Client: The target is a Mor transcription activator domain-containing protein from Acetobacteraceae. Its sequence is: MNILPPAQIDWIVADVGEDMALSFVESACGRRIWVPREWRGSDLAMTYGEDIARCLSSHYGGEYIKIPICRAWRILMYRKMGLCIDDIAHRAGADRSWVKKVLANGPYIPPPQQANYRNDPAQLPLF

The starting design is a 65-residue minibinder: NGPTLEELLAMSEEEFERNLQAFSERWVRENMPGITSPEAKEDAEDLLFYILVGAYPEYQRAAAQ

This is the structural model for those sequences.
Amino acid sequence: MNILPPAQIDWIVADVGEDMALSFVESACGRRIWVPREWRGSDLAMTYGEDIARCLSSHYGGEYIKIPICRAWRILMYRKMGLCIDDIAHRAGADRSWVKKVLANGPYIPPPQQANYRNDPAQLPLF
Amino acid sequence: NGPTLEELLAMSEEEFERNLQAFSERWVRENMPGITSPEAKEDAEDLLFYILVGAYPEYQRAAAQ
Repeated sequence: MNILPPAQIDWIVADVGEDMALSFVESACGRRIWVPREWRGSDLAMTYGEDIARCLSSHYGGEYIKIPICRAWRILMYRKMGLCIDDIAHRAGADRSWVKKVLANGPYIPPPQQANYRNDPAQLPLF
Repeated sequence: NGPTLEELLAMSEEEFERNLQAFSERWVRENMPGITSPEAKEDAEDLLFYILVGAYPEYQRAAAQ
């Protein structure tokens, strides 16, 4: 299942992969981060790792950038990882109602336990 | 200005993906001016983004008839 990342961070996902990008956004979202031109030995590299620092510096070296929250993307990623609604809500920092709204209106992501869907006609997709 | 919703959904997959974020930001800016919190605005933009990701294949299937 491929989840289209928002354009604000798709270049991070492309460079370092979904997992490292998710970890970065989780730790940095909502912050303004100084991105040095020289990433080696930087506080950025020490805090977020060399792959993230290199990626940021190649795109925004010498700038402050604000890291987006990407809550809907993170909700979909957590669903893909198999987290239940309550754990998704906790980890995303959203209430259950918002989590359900994202999951119901976004691309369908089957739960990891698909056996519960195979014989339930009420769960047939509405196209 | 930018594309209409129908124009966006009629794009090729590559064009759709390139235009989707800007469309979602513009739509929320123009149609939901009461959202003043930057966090709430981003959440609304992100929700619309994924609604459109879900709607795109349905529109394309219908238009291909």

Where does it sit on the target?

Consultant: The site combines loop residues I3 to Q8, P68 to C70, G106 and P107 with helical residues R71, A72, W73, L76, W98, K101, V102 and N105. The binder meets them with its second and third helices. All structures and outcomes here are computed, not measured.

Client: What happens with E42F, D46W and E58V together, in the binder's third helix?

Consultant: Computed binding drops sharply. E42 lies against the target's P68 and I69 and hydrogen-bonds to the backbone of I69 and C70. D46 only grazes the target, and E58 makes no lasting contact. The mutant cannot be placed reliably. Phenylalanine cannot make those hydrogen bonds and tryptophan may crowd the interface, but the effects cannot be separated here.

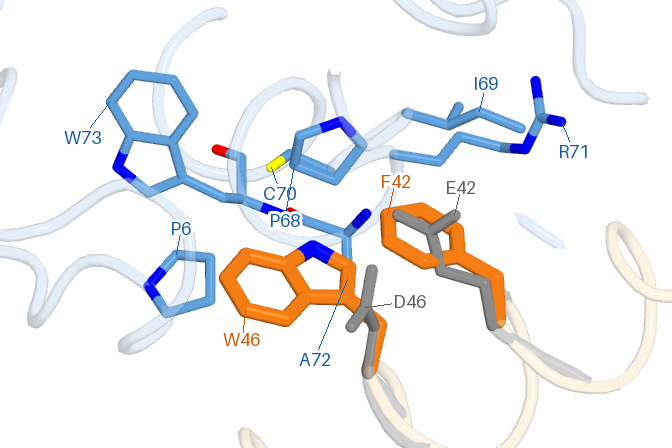
E42F and D46W laid onto the earlier pose near target P68 to W73, with old side chains gray, new ones orange and target residues blue. Throughout, dashed lines are the polar contacts of just the one model drawn; the text goes by what most predictions agree on, which may be fewer bonds.

Client: What about I51L, in the same helix?

Consultant: It is predicted to bind worse than the start. Both side chains rest against the target's N105, so the contacts don't explain the difference.

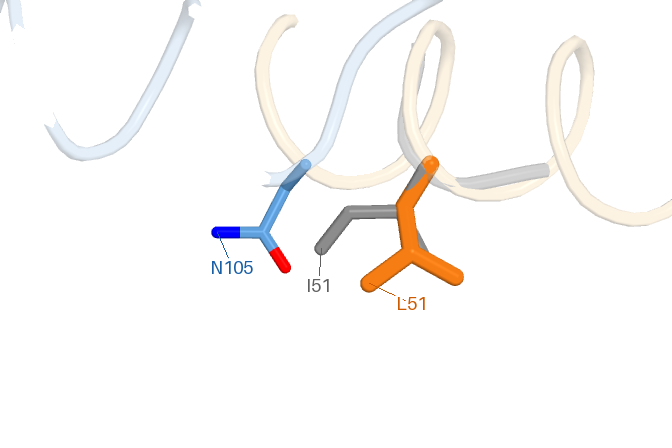
I51L beside target N105.

Client: And S12P, in a binder loop?

Consultant: Predicted affinity is higher, making this the best design so far, and later mutants carry P12. Neither serine nor proline keeps contact with the target. Proline restricts the backbone and might steady the loop, though that is only an inference.

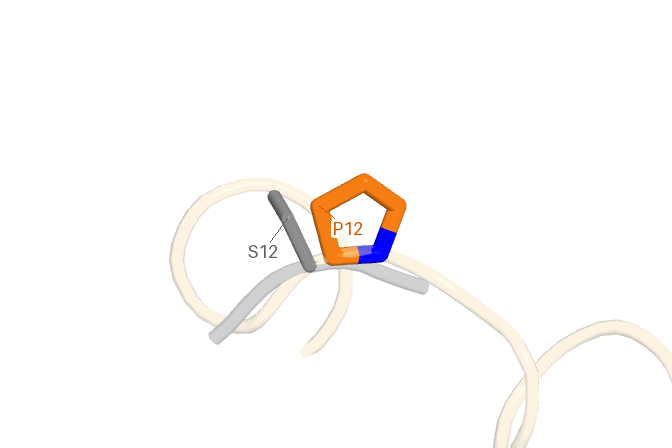
S12P, with no target residue close enough to draw.

Client: How does Y50L, in the third helix, compare with that design?

Consultant: It is predicted to bind far worse. Y50 nestles among the target's I3, A72, W73, L76 and P107 and hydrogen-bonds to the backbone of L4. With leucine, no dependable bound arrangement emerges. Leucine is hydrophobic but has neither tyrosine's reach nor its hydroxyl, and this pocket may need both.

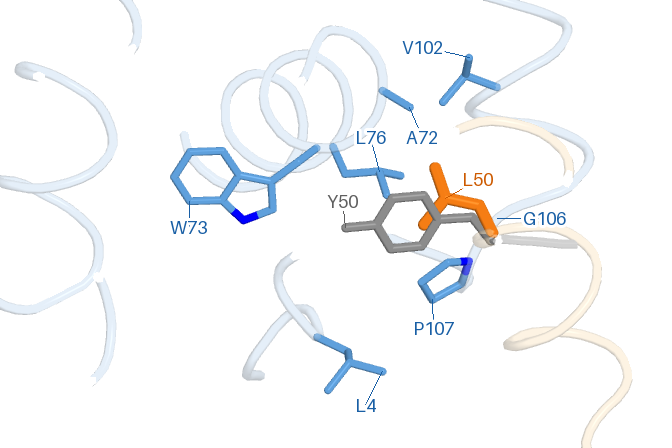
Y50L laid onto the earlier pose, among target L4, A72, W73, L76 and P107.

Client: What does Y50W do?

Consultant: Computed binding falls steeply, and the binder's placement becomes uncertain. An aromatic ring is apparently not enough. Tryptophan is bulkier, and its ring NH is probably poorly positioned to replace tyrosine's bond to the target's L4.

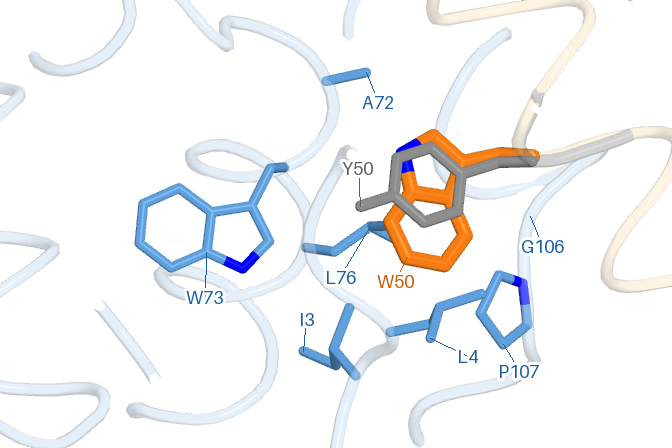
Y50W laid onto the earlier pose, among target I3, L4, W73 and P107.

Client: How about E42L?

Consultant: Predicted affinity is much lower. Glutamate can accept hydrogen bonds from the backbone of the target's I69 and C70, whereas leucine cannot, and the mutant has no trustworthy docking position. This suggests that the loop's exposed backbone needs a polar partner.

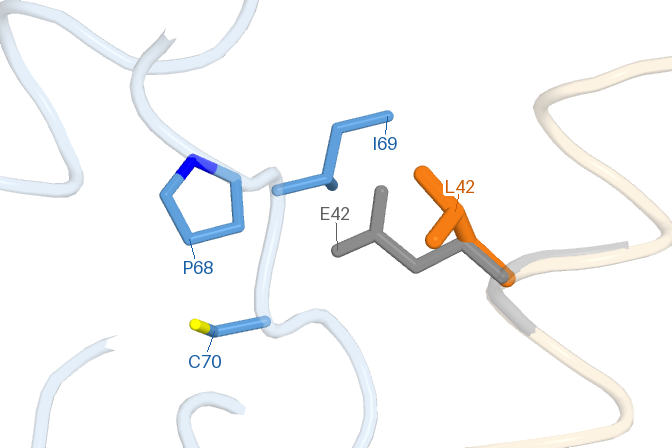
E42L laid onto the earlier pose beside target P68, I69 and C70.

Client: And Y50A?

Consultant: This mutant is predicted to bind far worse, with no convincing fit to the target. A methyl group would leave the pocket around the target's W73 and L76 largely empty and offer no hydrogen bond to L4.

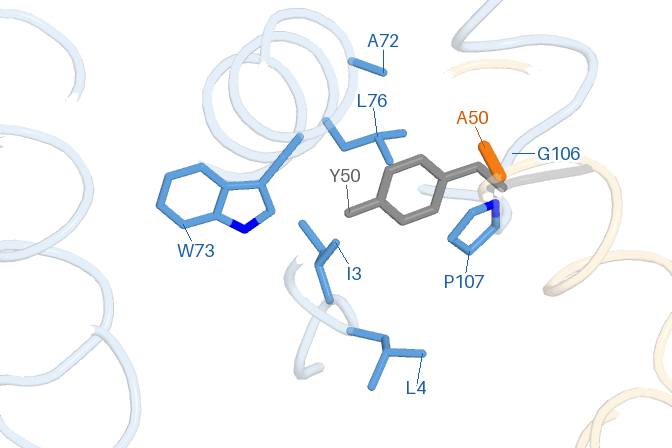
Y50A laid onto the earlier pose, near target L4, A72, W73 and L76.

Client: What of the neighboring change, F49I?

Consultant: Computed binding goes down a long way. F49 leans on the target's L4 and P6, while the isoleucine mutant cannot be positioned with any certainty. A broad, flat ring probably covers this nonpolar stretch better than a short, branched side chain.

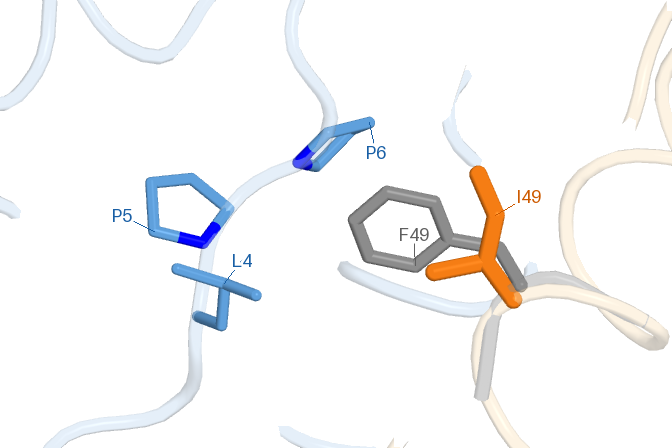
F49I laid onto the earlier pose beside target L4, P5 and P6.

Client: And F49V?

Consultant: Predicted affinity is lower than for the best design so far. The binder adopts a different pose, in which V49 has no consistent partner to replace the target's L4 and P6. That again suggests a need for the ring, although the contacts don't explain why valine costs less than isoleucine.

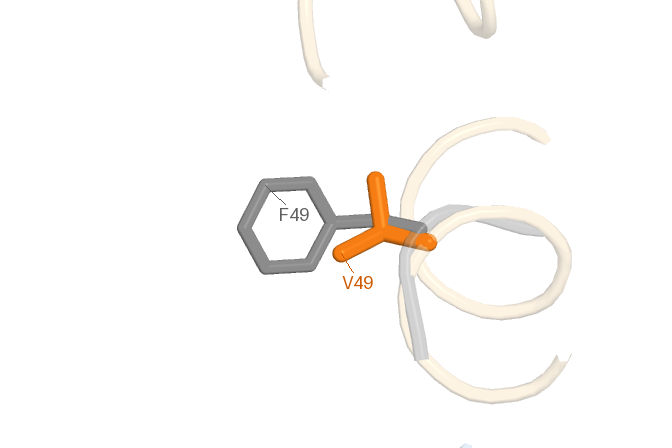
F49V with the old binder laid onto the new pose and no target residue near enough to draw.

Client: What happens with Q21S, in the second helix?

Consultant: Computed binding goes up, and this becomes the best design so far. Like glutamine, serine touches the target's A7 and hydrogen-bonds to its backbone, but it gives up a bond to Q8. Elsewhere, the binder's D46 gains a hydrogen bond to the backbone of target R71, and F49 gains contact with target P5. The smaller side chain may let the binder settle a little differently.

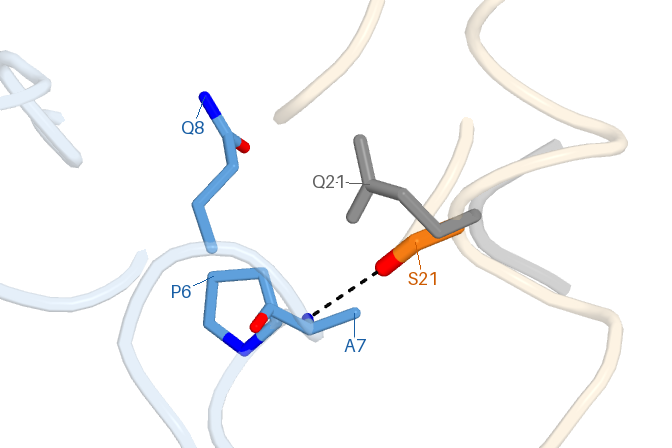
Q21S beside target P6, A7 and Q8.

Client: How do E42F, F49I and V53I fare together?

Consultant: They give a much lower predicted affinity. Beforehand, E42 bonds to the backbone of target I69 and C70, F49 covers target L4 to P6, and V53 just brushes L4. Afterward, the binder has no reliable placement. F49I and a nonpolar residue at 42 are each costly alone, so both probably contribute, while the effect of V53I is unknown.

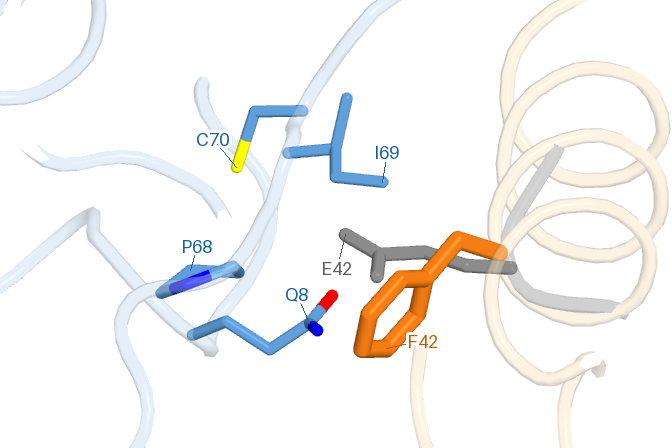
E42F laid onto the earlier pose near target Q8, P68, I69 and C70.

Client: What about S21Q with the loop change M32E and the third-helix change I51T?

Consultant: The mutant is predicted to bind better, and all three changes carry forward in the best design so far. The restored Q21 touches target A7 without serine's hydrogen bond. Position 32 has no lasting target contact as either residue, and T51 meets target N105 as isoleucine does. V53 regains target P107, while the bond from D46 to R71 and the contact from F49 to P5 disappear. Threonine may suit the polar N105, and glutamate may suit a loop facing water, but no single change can take the credit.

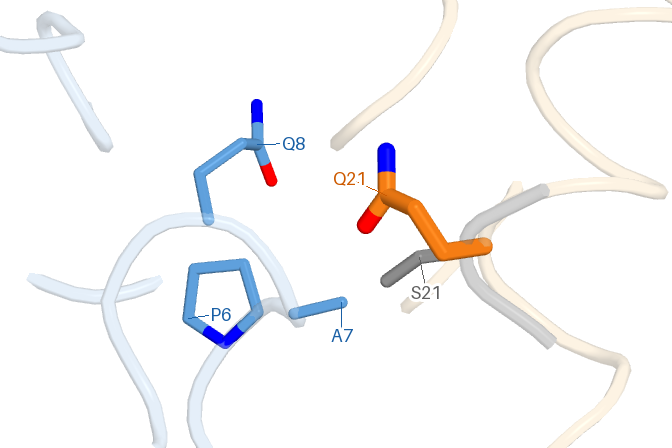
S21Q beside target P6, A7 and Q8.

Client: How does that design respond to E17L, E39Q and Y50Q?

Consultant: Computed binding goes down. L17 only skims target L4, where glutamate makes fuller contact. Q39 stays against target I69 but, being neutral, loses the salt bridge to R71. Q50 keeps the bond to the target's L4 backbone and contact with A72 and L76, but loses W73 and P107.

The binder's E42 also trades its contact with target P68 and bond to C70 for a salt bridge to K66, while D46 and F49 regain their links to target R71 and P5. The loss is milder than with the other replacements of Y50, hinting that the L4 hydrogen bond matters, though the accompanying changes blur that comparison.

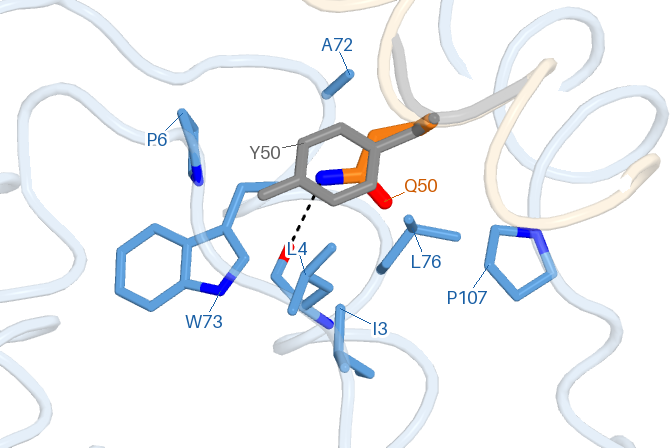
Y50Q with the old binder laid onto the new pose, near target L4, A72, W73, L76 and P107.

Client: What does Y50L do in the best design so far?

Consultant: It is again predicted to bind far worse. Tyrosine's pocket contacts and bond to target L4 give way to an uncertain placement, so the intervening changes don't appear to ease the dependence on Y50.

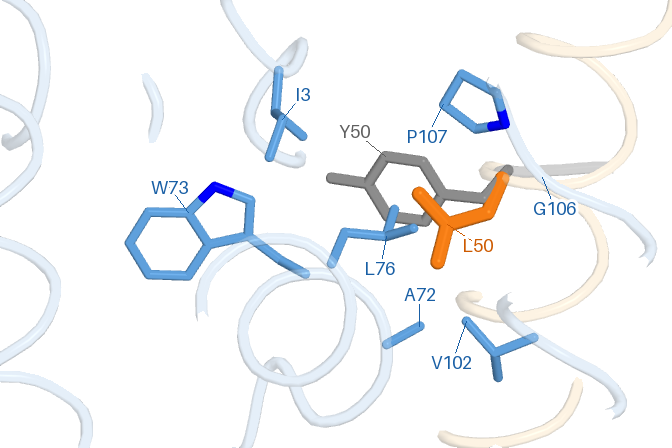
Y50L laid onto the earlier pose, among target A72, W73, L76 and P107.

Client: And V53L, a turn farther along the helix?

Consultant: Predicted affinity is essentially unchanged, so valine stays. Valine touches the target's P107, whereas leucine reaches its L4. One nonpolar contact seems to substitute for the other.

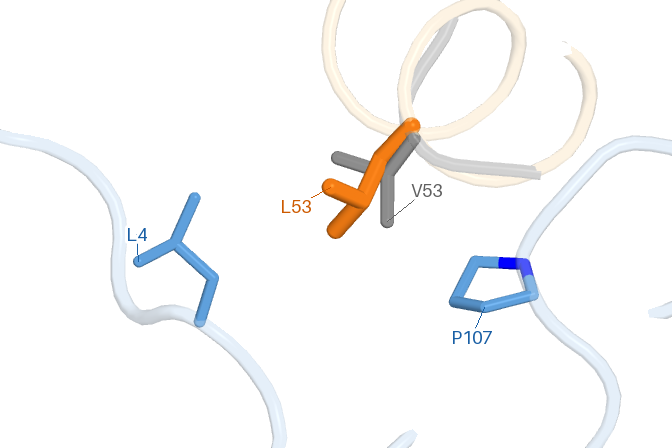
V53L with target L4 and P107.

Client: What about D43A, also in the third helix?

Consultant: Computed binding plunges. D43 sits against the target's R71 and W98 and forms a salt bridge with R71. With alanine, the binder shifts to another pose, where A43 has only glancing contact with target N2, I109, P110 and P112. The negative charge probably helps hold the binder in register.

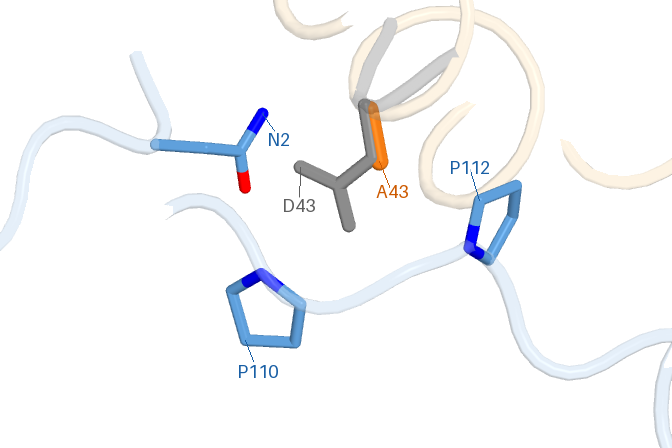
D43A with the old binder laid onto the new pose, near target N2, P110 and P112.

Client: How does G54L fare in that helix?

Consultant: Predicted affinity is far lower. Glycine lightly touches the target's N105, G106 and P107, while leucine presses against N105. The binder's L47 gains contact with N105, T51 swaps its packing there for a bond between backbones, and E39 adds contact with target R71. However, Y50 and V53 both lose target P107. A bulky side chain seems to wedge that loop away from the helix.

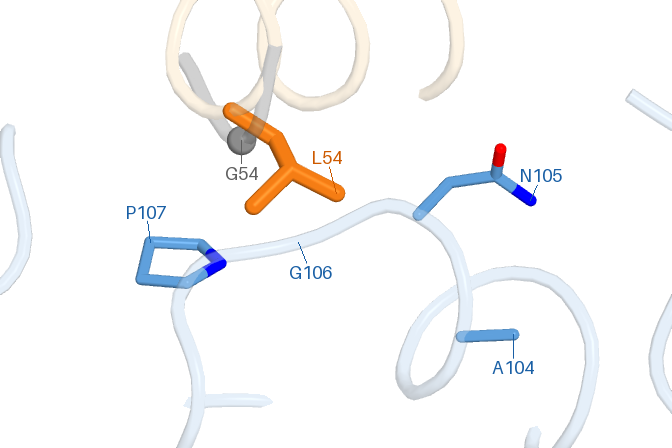
G54L beside target A104, N105, G106 and P107.

Client: And L20Y, in the second helix?

Consultant: It is predicted to bind much worse. Leucine grazes target L4, and tyrosine grazes A7 instead. The losses lie elsewhere, as the binder's E17, T51 and V53 part from target L4, N105 and P107, respectively. The larger ring may disturb how the binder's helices sit together.

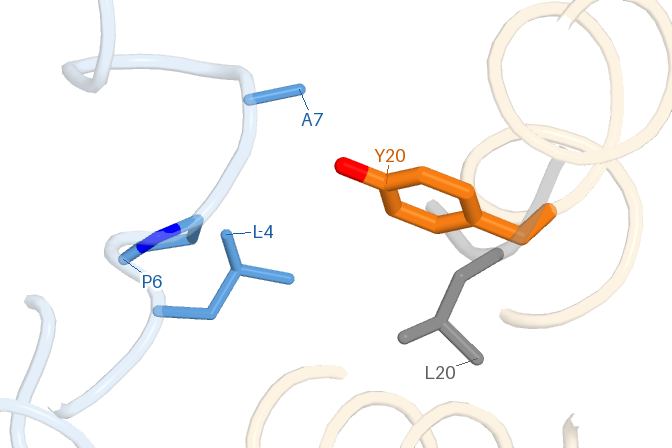
L20Y near target L4, P6 and A7.

Client: Which design ranks highest overall?

Consultant: The one carrying S12P, M32E and I51T, with position 21 back at glutamine. It is predicted to bind far better than the start, with a confidently modelled interface. Its sequence is: NGPTLEELLAMPEEEFERNLQAFSERWVRENEPGITSPEAKEDAEDLLFYTLVGAYPEYQRAAAQ

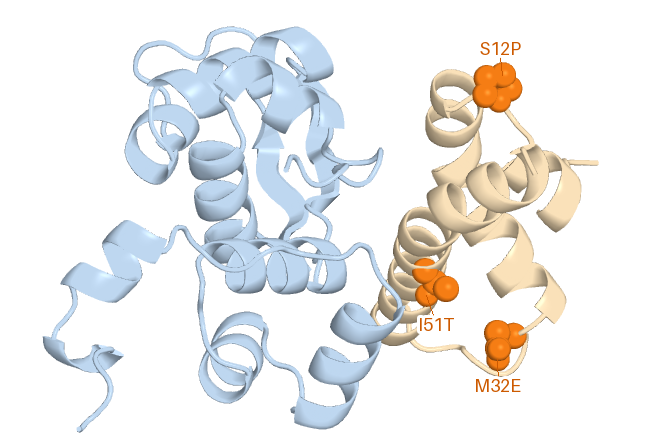
The final complex, with the target pale blue, the binder pale orange and side chains that differ from the start as orange spheres.

Client: So what does this target want from a binder?

Consultant: The predictions favor an interface carried by the third helix, with an acidic patch followed by an aromatic pair. E42 bonds to the backbone of target I69 and C70, and D43 pairs with target R71, as does E39, whose separate contribution is unknown. F49 supplies a flat ring against target L4 and P6. Y50 both fills the pocket by target W73 and bonds to the L4 backbone. L47 covers target W98, K101 and V102, though no mutant tests it.

Around that core, they favor glycine at 54, leucine at 20 and proline at 12, with T51 and E32 supported only in combination. Position 21 accepts serine or glutamine, and 53 accepts valine or leucine. They argue against nonpolar residues at 42 or 43, short branched ones at 49, replacing Y50, leucine at 51, and added bulk at 20 or 54, even though those last two positions hardly contact the target.